A binder for the archaeal nucleoside 2-deoxyribosyltransferase faces a mixed surface of helices and loops, where aromatic and aliphatic side chains lie among polar and charged groups. It must shield the nonpolar parts from water without burying polar groups that have no partner. The structures and binding outcomes described here all came from computation, and none was tested experimentally.

Target sequence: MKKKVFISGPILGMETNQDYRKTITEICEKLGFSVIDPWTREKSLYKGDEKWWWPNVPASGFVQRDLEDAERCDIMIVYLPKLSAGACMELFYAKRKGKKIIIVSEMESLSPWIKIHSDAILKDLNDLEDTLKKIMSEVTS

Starting minibinder, 65 residues: SEQEYYRVFAELKVAADRAFERAEEEGDGPYAGAVGEGLARVVLAGFDGDPRAQSMAERLLAEVR

Each variant was made from, and compared with, the best design so far, called the reference. Mutations always refer to the binder.

## Variant 1: p.Gly33Asp/p.Leu39Trp

Both mutations lay in helix 2, whose original contacts were unknown because the starting design could not be placed reliably. The pair was predicted to improve binding greatly and became the reference. Asp33 hydrogen-bonded to target Ser111, while Trp39 lay against target Ala85 and hydrogen-bonded to its backbone. Either or both may have anchored the helix.

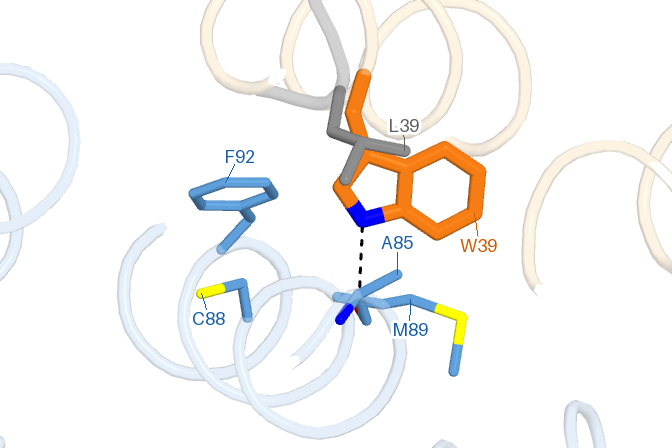
The p.Leu39Trp site, with the old side chain gray, the new one orange, and target Ala85, Cys88, Met89 and Phe92 blue. Here and below, any dashes link polar atoms that lie close in one sampled model; the description keeps to bonds found in a majority of the models.

## Variant 2: p.Asp33Phe/p.Asp48Gln

In helix 2, Asp33 hydrogen-bonded to target Ser111 and Asp48 formed a salt bridge with target Arg96. Replacing both was computed to be highly unfavorable. No dependable binding mode remained, perhaps because two widely spaced polar anchors were removed together.

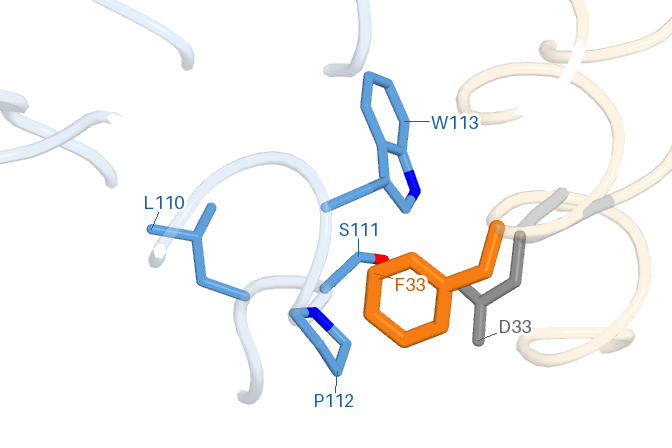
The p.Asp33Phe site, overlaid on the reference pose, with target Leu110, Ser111, Pro112 and Trp113.

## Variant 3: p.Ala16Phe

Ala16, in helix 1, only grazed target Ala85. Phenylalanine was predicted to weaken binding severely. The binder could no longer be placed with confidence, suggesting too little room for a ring.

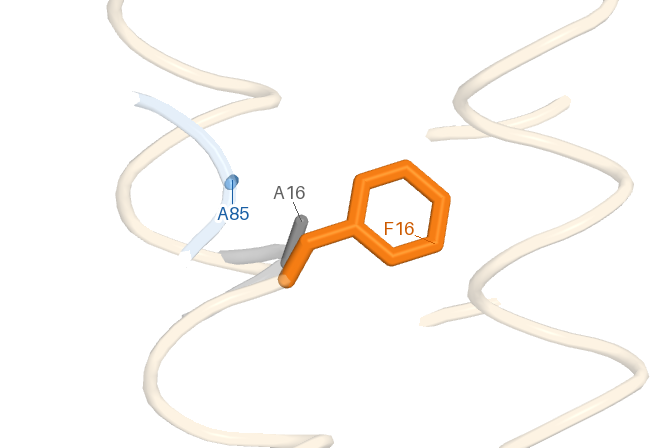
The p.Ala16Phe site beside target Ala85.

## Variant 4: p.Glu21His/p.Gly36Thr

Glu21 in helix 1 formed a salt bridge with target Lys82, and Gly36 in helix 2 brushed target Trp113. Predicted binding strengthened greatly, making this the reference. His21 had no lasting contact, whereas Thr36 nestled against target Ser111 and Ile114. Binder Phe20 shifted from target Trp113 to Ser84, binder Ala40 and Arg41 reached target Trp113, and binder Asp33 lost its hydrogen bond. Threonine plausibly filled a gap left by glycine, though its effect was not isolated.

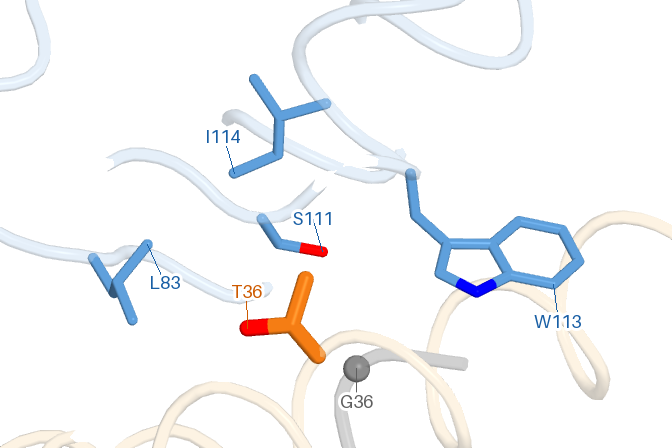
The p.Gly36Thr site with target Leu83, Ser111, Trp113 and Ile114.

## Variant 5: p.Glu2Phe/p.Arg41Asp

Glu2 in helix 1 had no persistent partner, while Arg41 in helix 2 rested on target Trp113. The mutations were predicted to impair binding greatly. Phe2 also lacked a partner, and Asp41 scarcely reached the tryptophan. A short carboxylate probably covers an indole poorly, although Phe2 may share responsibility.

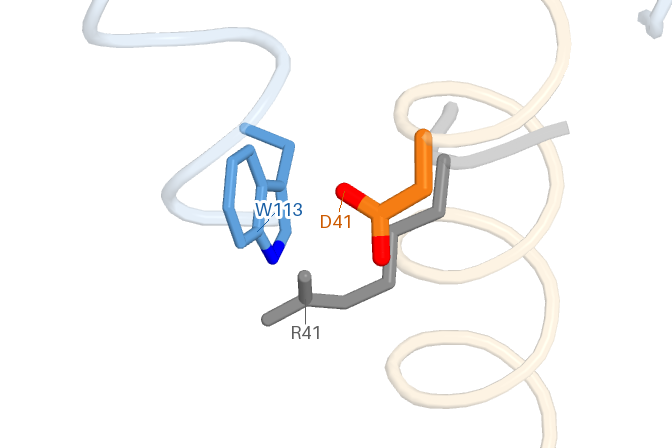
The p.Arg41Asp site beside target Trp113.

## Variant 6: p.Phe9Leu

Phe9, in helix 1, lay against target Met89. Leucine left predicted binding essentially unchanged and was not retained. It only brushed target Val63 and Met89, but new contacts from binder Tyr6, Ala10 and Lys13 may have compensated.

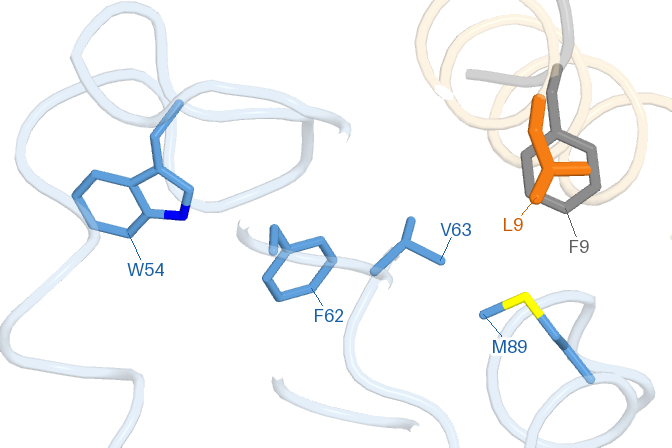
The p.Phe9Leu site with target Trp54, Phe62, Val63 and Met89.

## Variant 7: p.Lys13Leu/p.Asp48Glu

Lys13 in helix 1 contacted target Trp54, and Asp48 paired with target Arg96. The combination was computed to be strongly unfavorable. Without a reliable complex, the contacts could not show whether losing lysine or lengthening the acid mattered more.

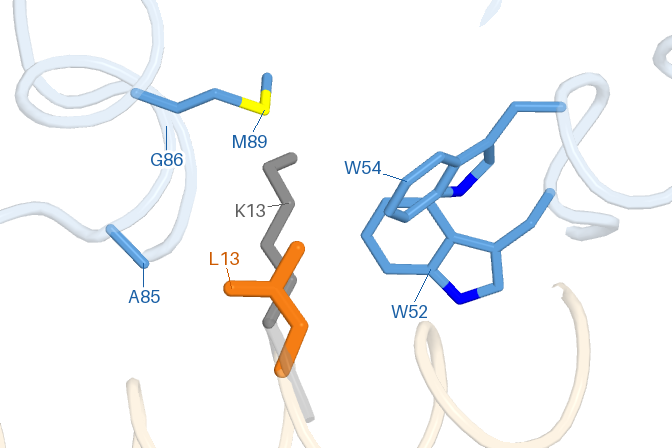
The p.Lys13Leu site, overlaid on the reference pose, with target Trp52, Trp54, Ala85, Gly86 and Met89.

## Variant 8: p.Thr36Phe/p.Trp39Leu

Thr36 touched target Ser111 and Ile114, while Trp39 touched target Ala85 and Met89 and made its backbone hydrogen bond. This pair was predicted to weaken binding. Phe36 additionally reached target Leu83 and Cys88, and Leu39 kept only the packing against Ala85. The ring may have been too bulky despite its extra contacts, but the two effects were not separated.

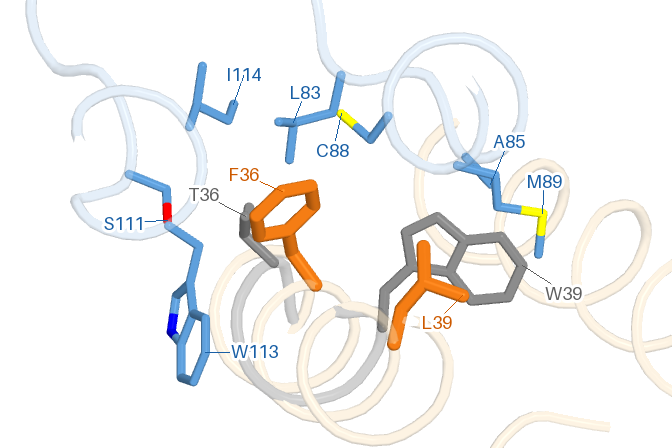
The p.Thr36Phe/p.Trp39Leu sites with target residues including Leu83, Ala85, Cys88, Ser111 and Ile114.

## Variant 9: p.Trp39Leu/p.Phe47Val

Trp39 engaged target Ala85 and Met89, and Phe47, further along helix 2, met target Leu67, Phe92 and Tyr93. The smaller pair was computed to be favorable and became the reference. Leu39 kept both neighbors without the hydrogen bond, Val47 lay against target Tyr93, Arg96 and Lys97, and helix 1 gained contacts with target Ala59, Val63 and Gln64. Less bulk may have let the helices settle better. Since variant 8 also carried Leu39, the accompanying mutation evidently mattered.

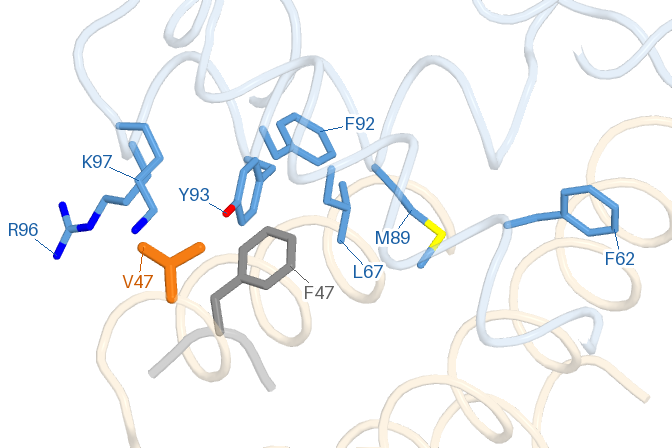
The p.Phe47Val site with target residues including Leu67, Phe92, Tyr93, Arg96 and Lys97.

## Variant 10: p.Leu44Asp

Leu44, in helix 2, leaned on target Arg96. Aspartate was computed to be neutral, so the reference stood. Asp44 kept that contact and hydrogen-bonded to target His117, a gain perhaps offset by the cost of desolvating its charge.

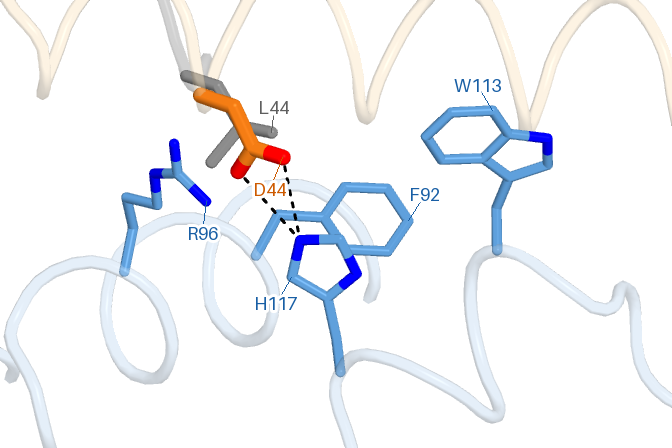
The p.Leu44Asp site with target Phe92, Arg96, Trp113 and His117.

## Variant 11: p.Ala32Leu/p.Ala40Arg

In helix 2, Ala32 skimmed target Leu83 and Ala40 sat against target Phe92 and Trp113. Enlarging both was predicted to impair binding severely. Neither new residue held a contact, and binder Arg41 lost target Trp113, suggesting that added bulk displaced the helix.

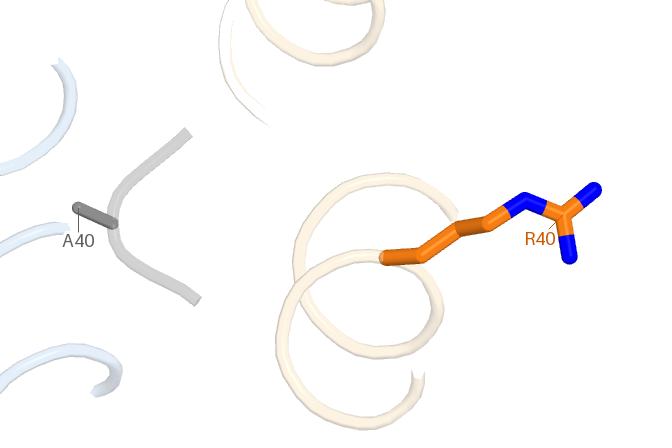
The p.Ala40Arg site, with the old binder overlaid on the new pose and no target residue near enough to draw.

## Variant 12: p.Phe20Ser

Phe20, in helix 1, covered target Leu83, Ser84 and Ala85. Predicted binding weakened with serine. Ser20 made only glancing contact with Leu83, so the likely cause was lost nonpolar coverage.

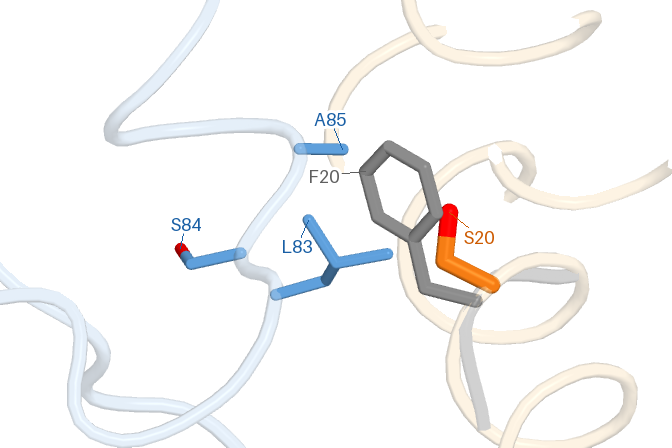
The p.Phe20Ser site with target Leu83, Ser84 and Ala85.

## Variant 13: p.Phe9Leu

Phe9 now touched both target Val63 and Met89. Leucine was predicted to improve binding and was carried forward. Leu9 kept Val63, while binder Leu12 gained contact with target Met89 and binder Leu39 lost it. The same mutation had been neutral in variant 6, so its benefit apparently depended on the repacking that came with binder Leu39 and Val47.

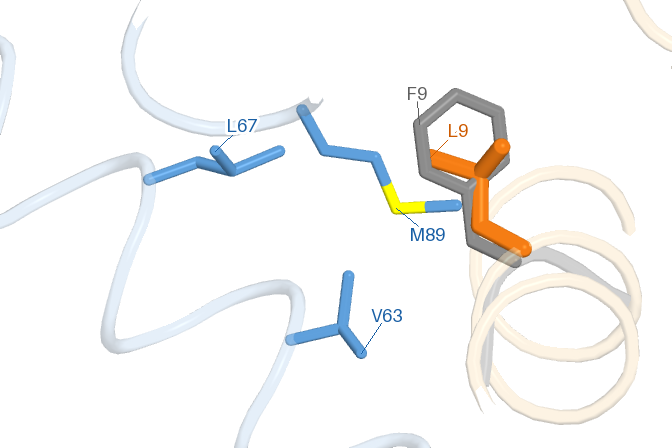
The p.Phe9Leu site with target Val63, Leu67 and Met89.

## Variant 14: p.Asp17Glu

Asp17, in helix 1, touched target Leu12 and Ala85 and hydrogen-bonded to the latter's backbone. Glutamate made little difference to predicted binding and was not kept. Its packing shifted from target Ala85 to Trp52, but the hydrogen bond survived, which may explain the tolerance.

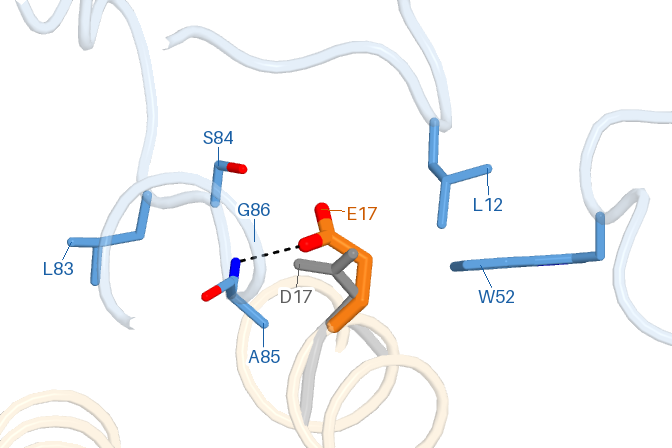
The p.Asp17Glu site with target residues including Leu12, Trp52 and Ala85.

## Variant 15: p.Arg7Asn/p.Val43Trp

Arg7 in helix 1 grazed target Ser60, and Val43 in helix 2 fitted among target Met89, Phe92 and Tyr93. A large weakening of binding was predicted. Trp43 added target Leu67 and a hydrogen bond to the Met89 backbone, but binder Leu9, Leu12 and Thr36 each lost packing. The indole may have wedged the surfaces apart, although a role for Asn7 was not excluded.

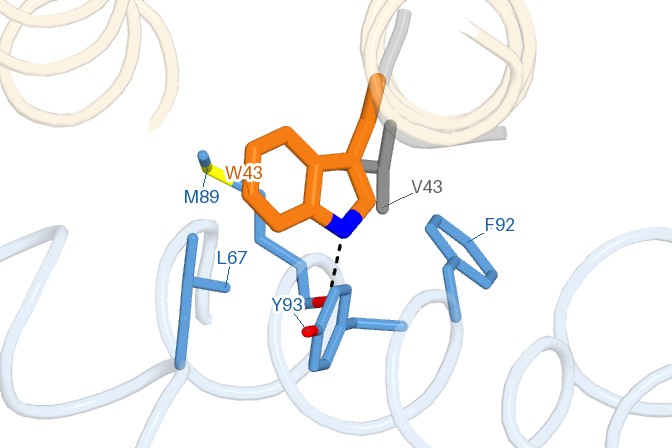
The p.Val43Trp site with target Leu67, Met89, Phe92 and Tyr93.

## Variant 16: p.Glu2Thr

Glu2 lightly touched target Gln64. Threonine was computed to be neutral and was not adopted. It had no stable contact, as expected of a peripheral position.

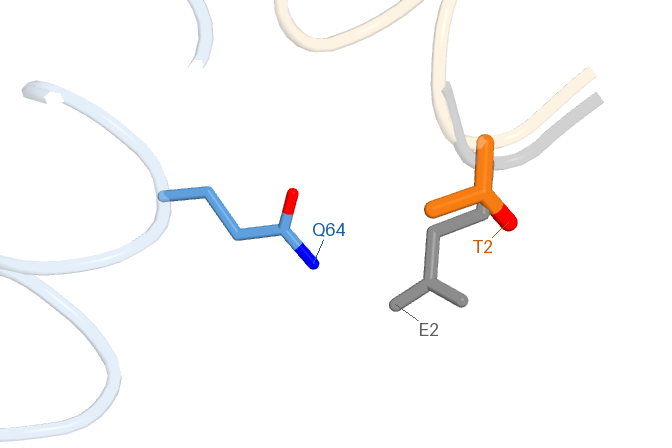
The p.Glu2Thr site beside target Gln64.

## Variant 17: p.Ala40Arg/p.Val43Ser

Ala40 met target Phe92 and Trp113, and Val43 met target Met89, Phe92 and Tyr93. Predicted binding hardly changed, leaving the reference in place. Arg40 kept alanine's partners and reached target His117, while Ser43 lost Met89. Arginine could therefore fit here, unlike in variant 11, perhaps because serine made room or because binder Ala32 remained small.

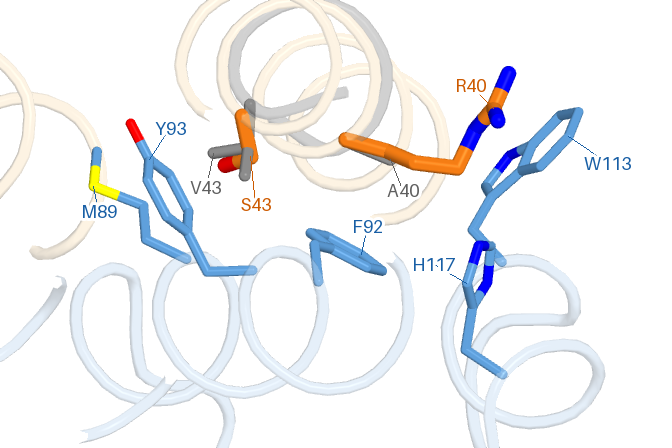
The p.Ala40Arg/p.Val43Ser sites with target Met89, Phe92, Tyr93, Trp113 and His117.

## Variant 18: p.Phe20Leu

Phe20 spanned target Leu83, Ser84 and Ala85. Leucine was predicted to bind about equally well and was not retained. Unlike serine, it still covered Leu83 and Ala85, suggesting that nonpolar bulk mattered more than aromaticity.

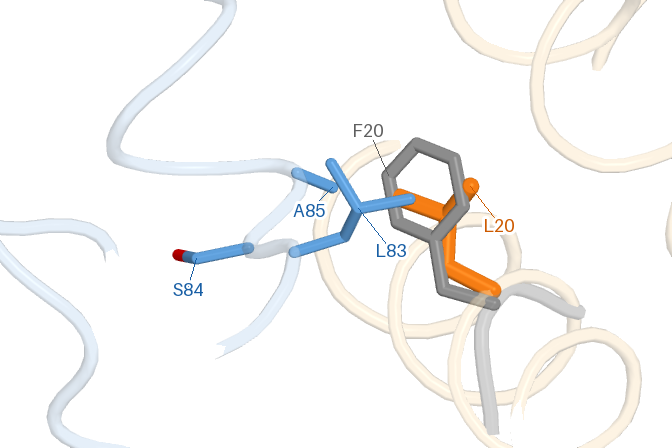
The p.Phe20Leu site with target Leu83, Ser84 and Ala85.

## The resulting design

Variant 13 was the best overall, with predicted binding far stronger than that of the starting design. It carried p.Phe9Leu/p.Glu21His/p.Gly33Asp/p.Gly36Thr/p.Phe47Val, position 39 having returned to leucine.

Final sequence: SEQEYYRVLAELKVAADRAFHRAEEEGDGPYADAVTEGLARVVLAGVDGDPRAQSMAERLLAEVR

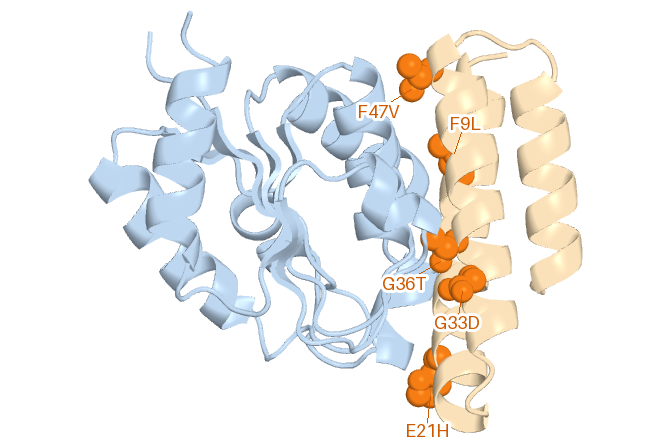
The final complex, with the target pale blue, the binder pale orange and side chains that differ from the start as orange spheres.

The predictions favored two closely seated helices with moderately sized side chains at the interface. On binder helix 1, this meant leucine at 9 against target Val63, alanine at 16, an acid at 17 for the target Ala85 backbone, and phenylalanine or leucine at 20 over target Leu83. On helix 2, the favored combination placed Asp33 and Thr36 by target Ser111, Leu39 on target Ala85, and Ala40, Val43 and Val47 along the target surface around Phe92 and Tyr93.

The predictions also favored keeping binder Lys13 by target Met89, binder Arg41 on target Trp113 and binder Asp48 paired with target Arg96, although each was changed only alongside another mutation. Binder positions 2 and 44 tolerated the single substitutions tried. The changes to avoid were serine at 20, a ring at 16 and, less certainly, large aromatics at 33, 36 or 43.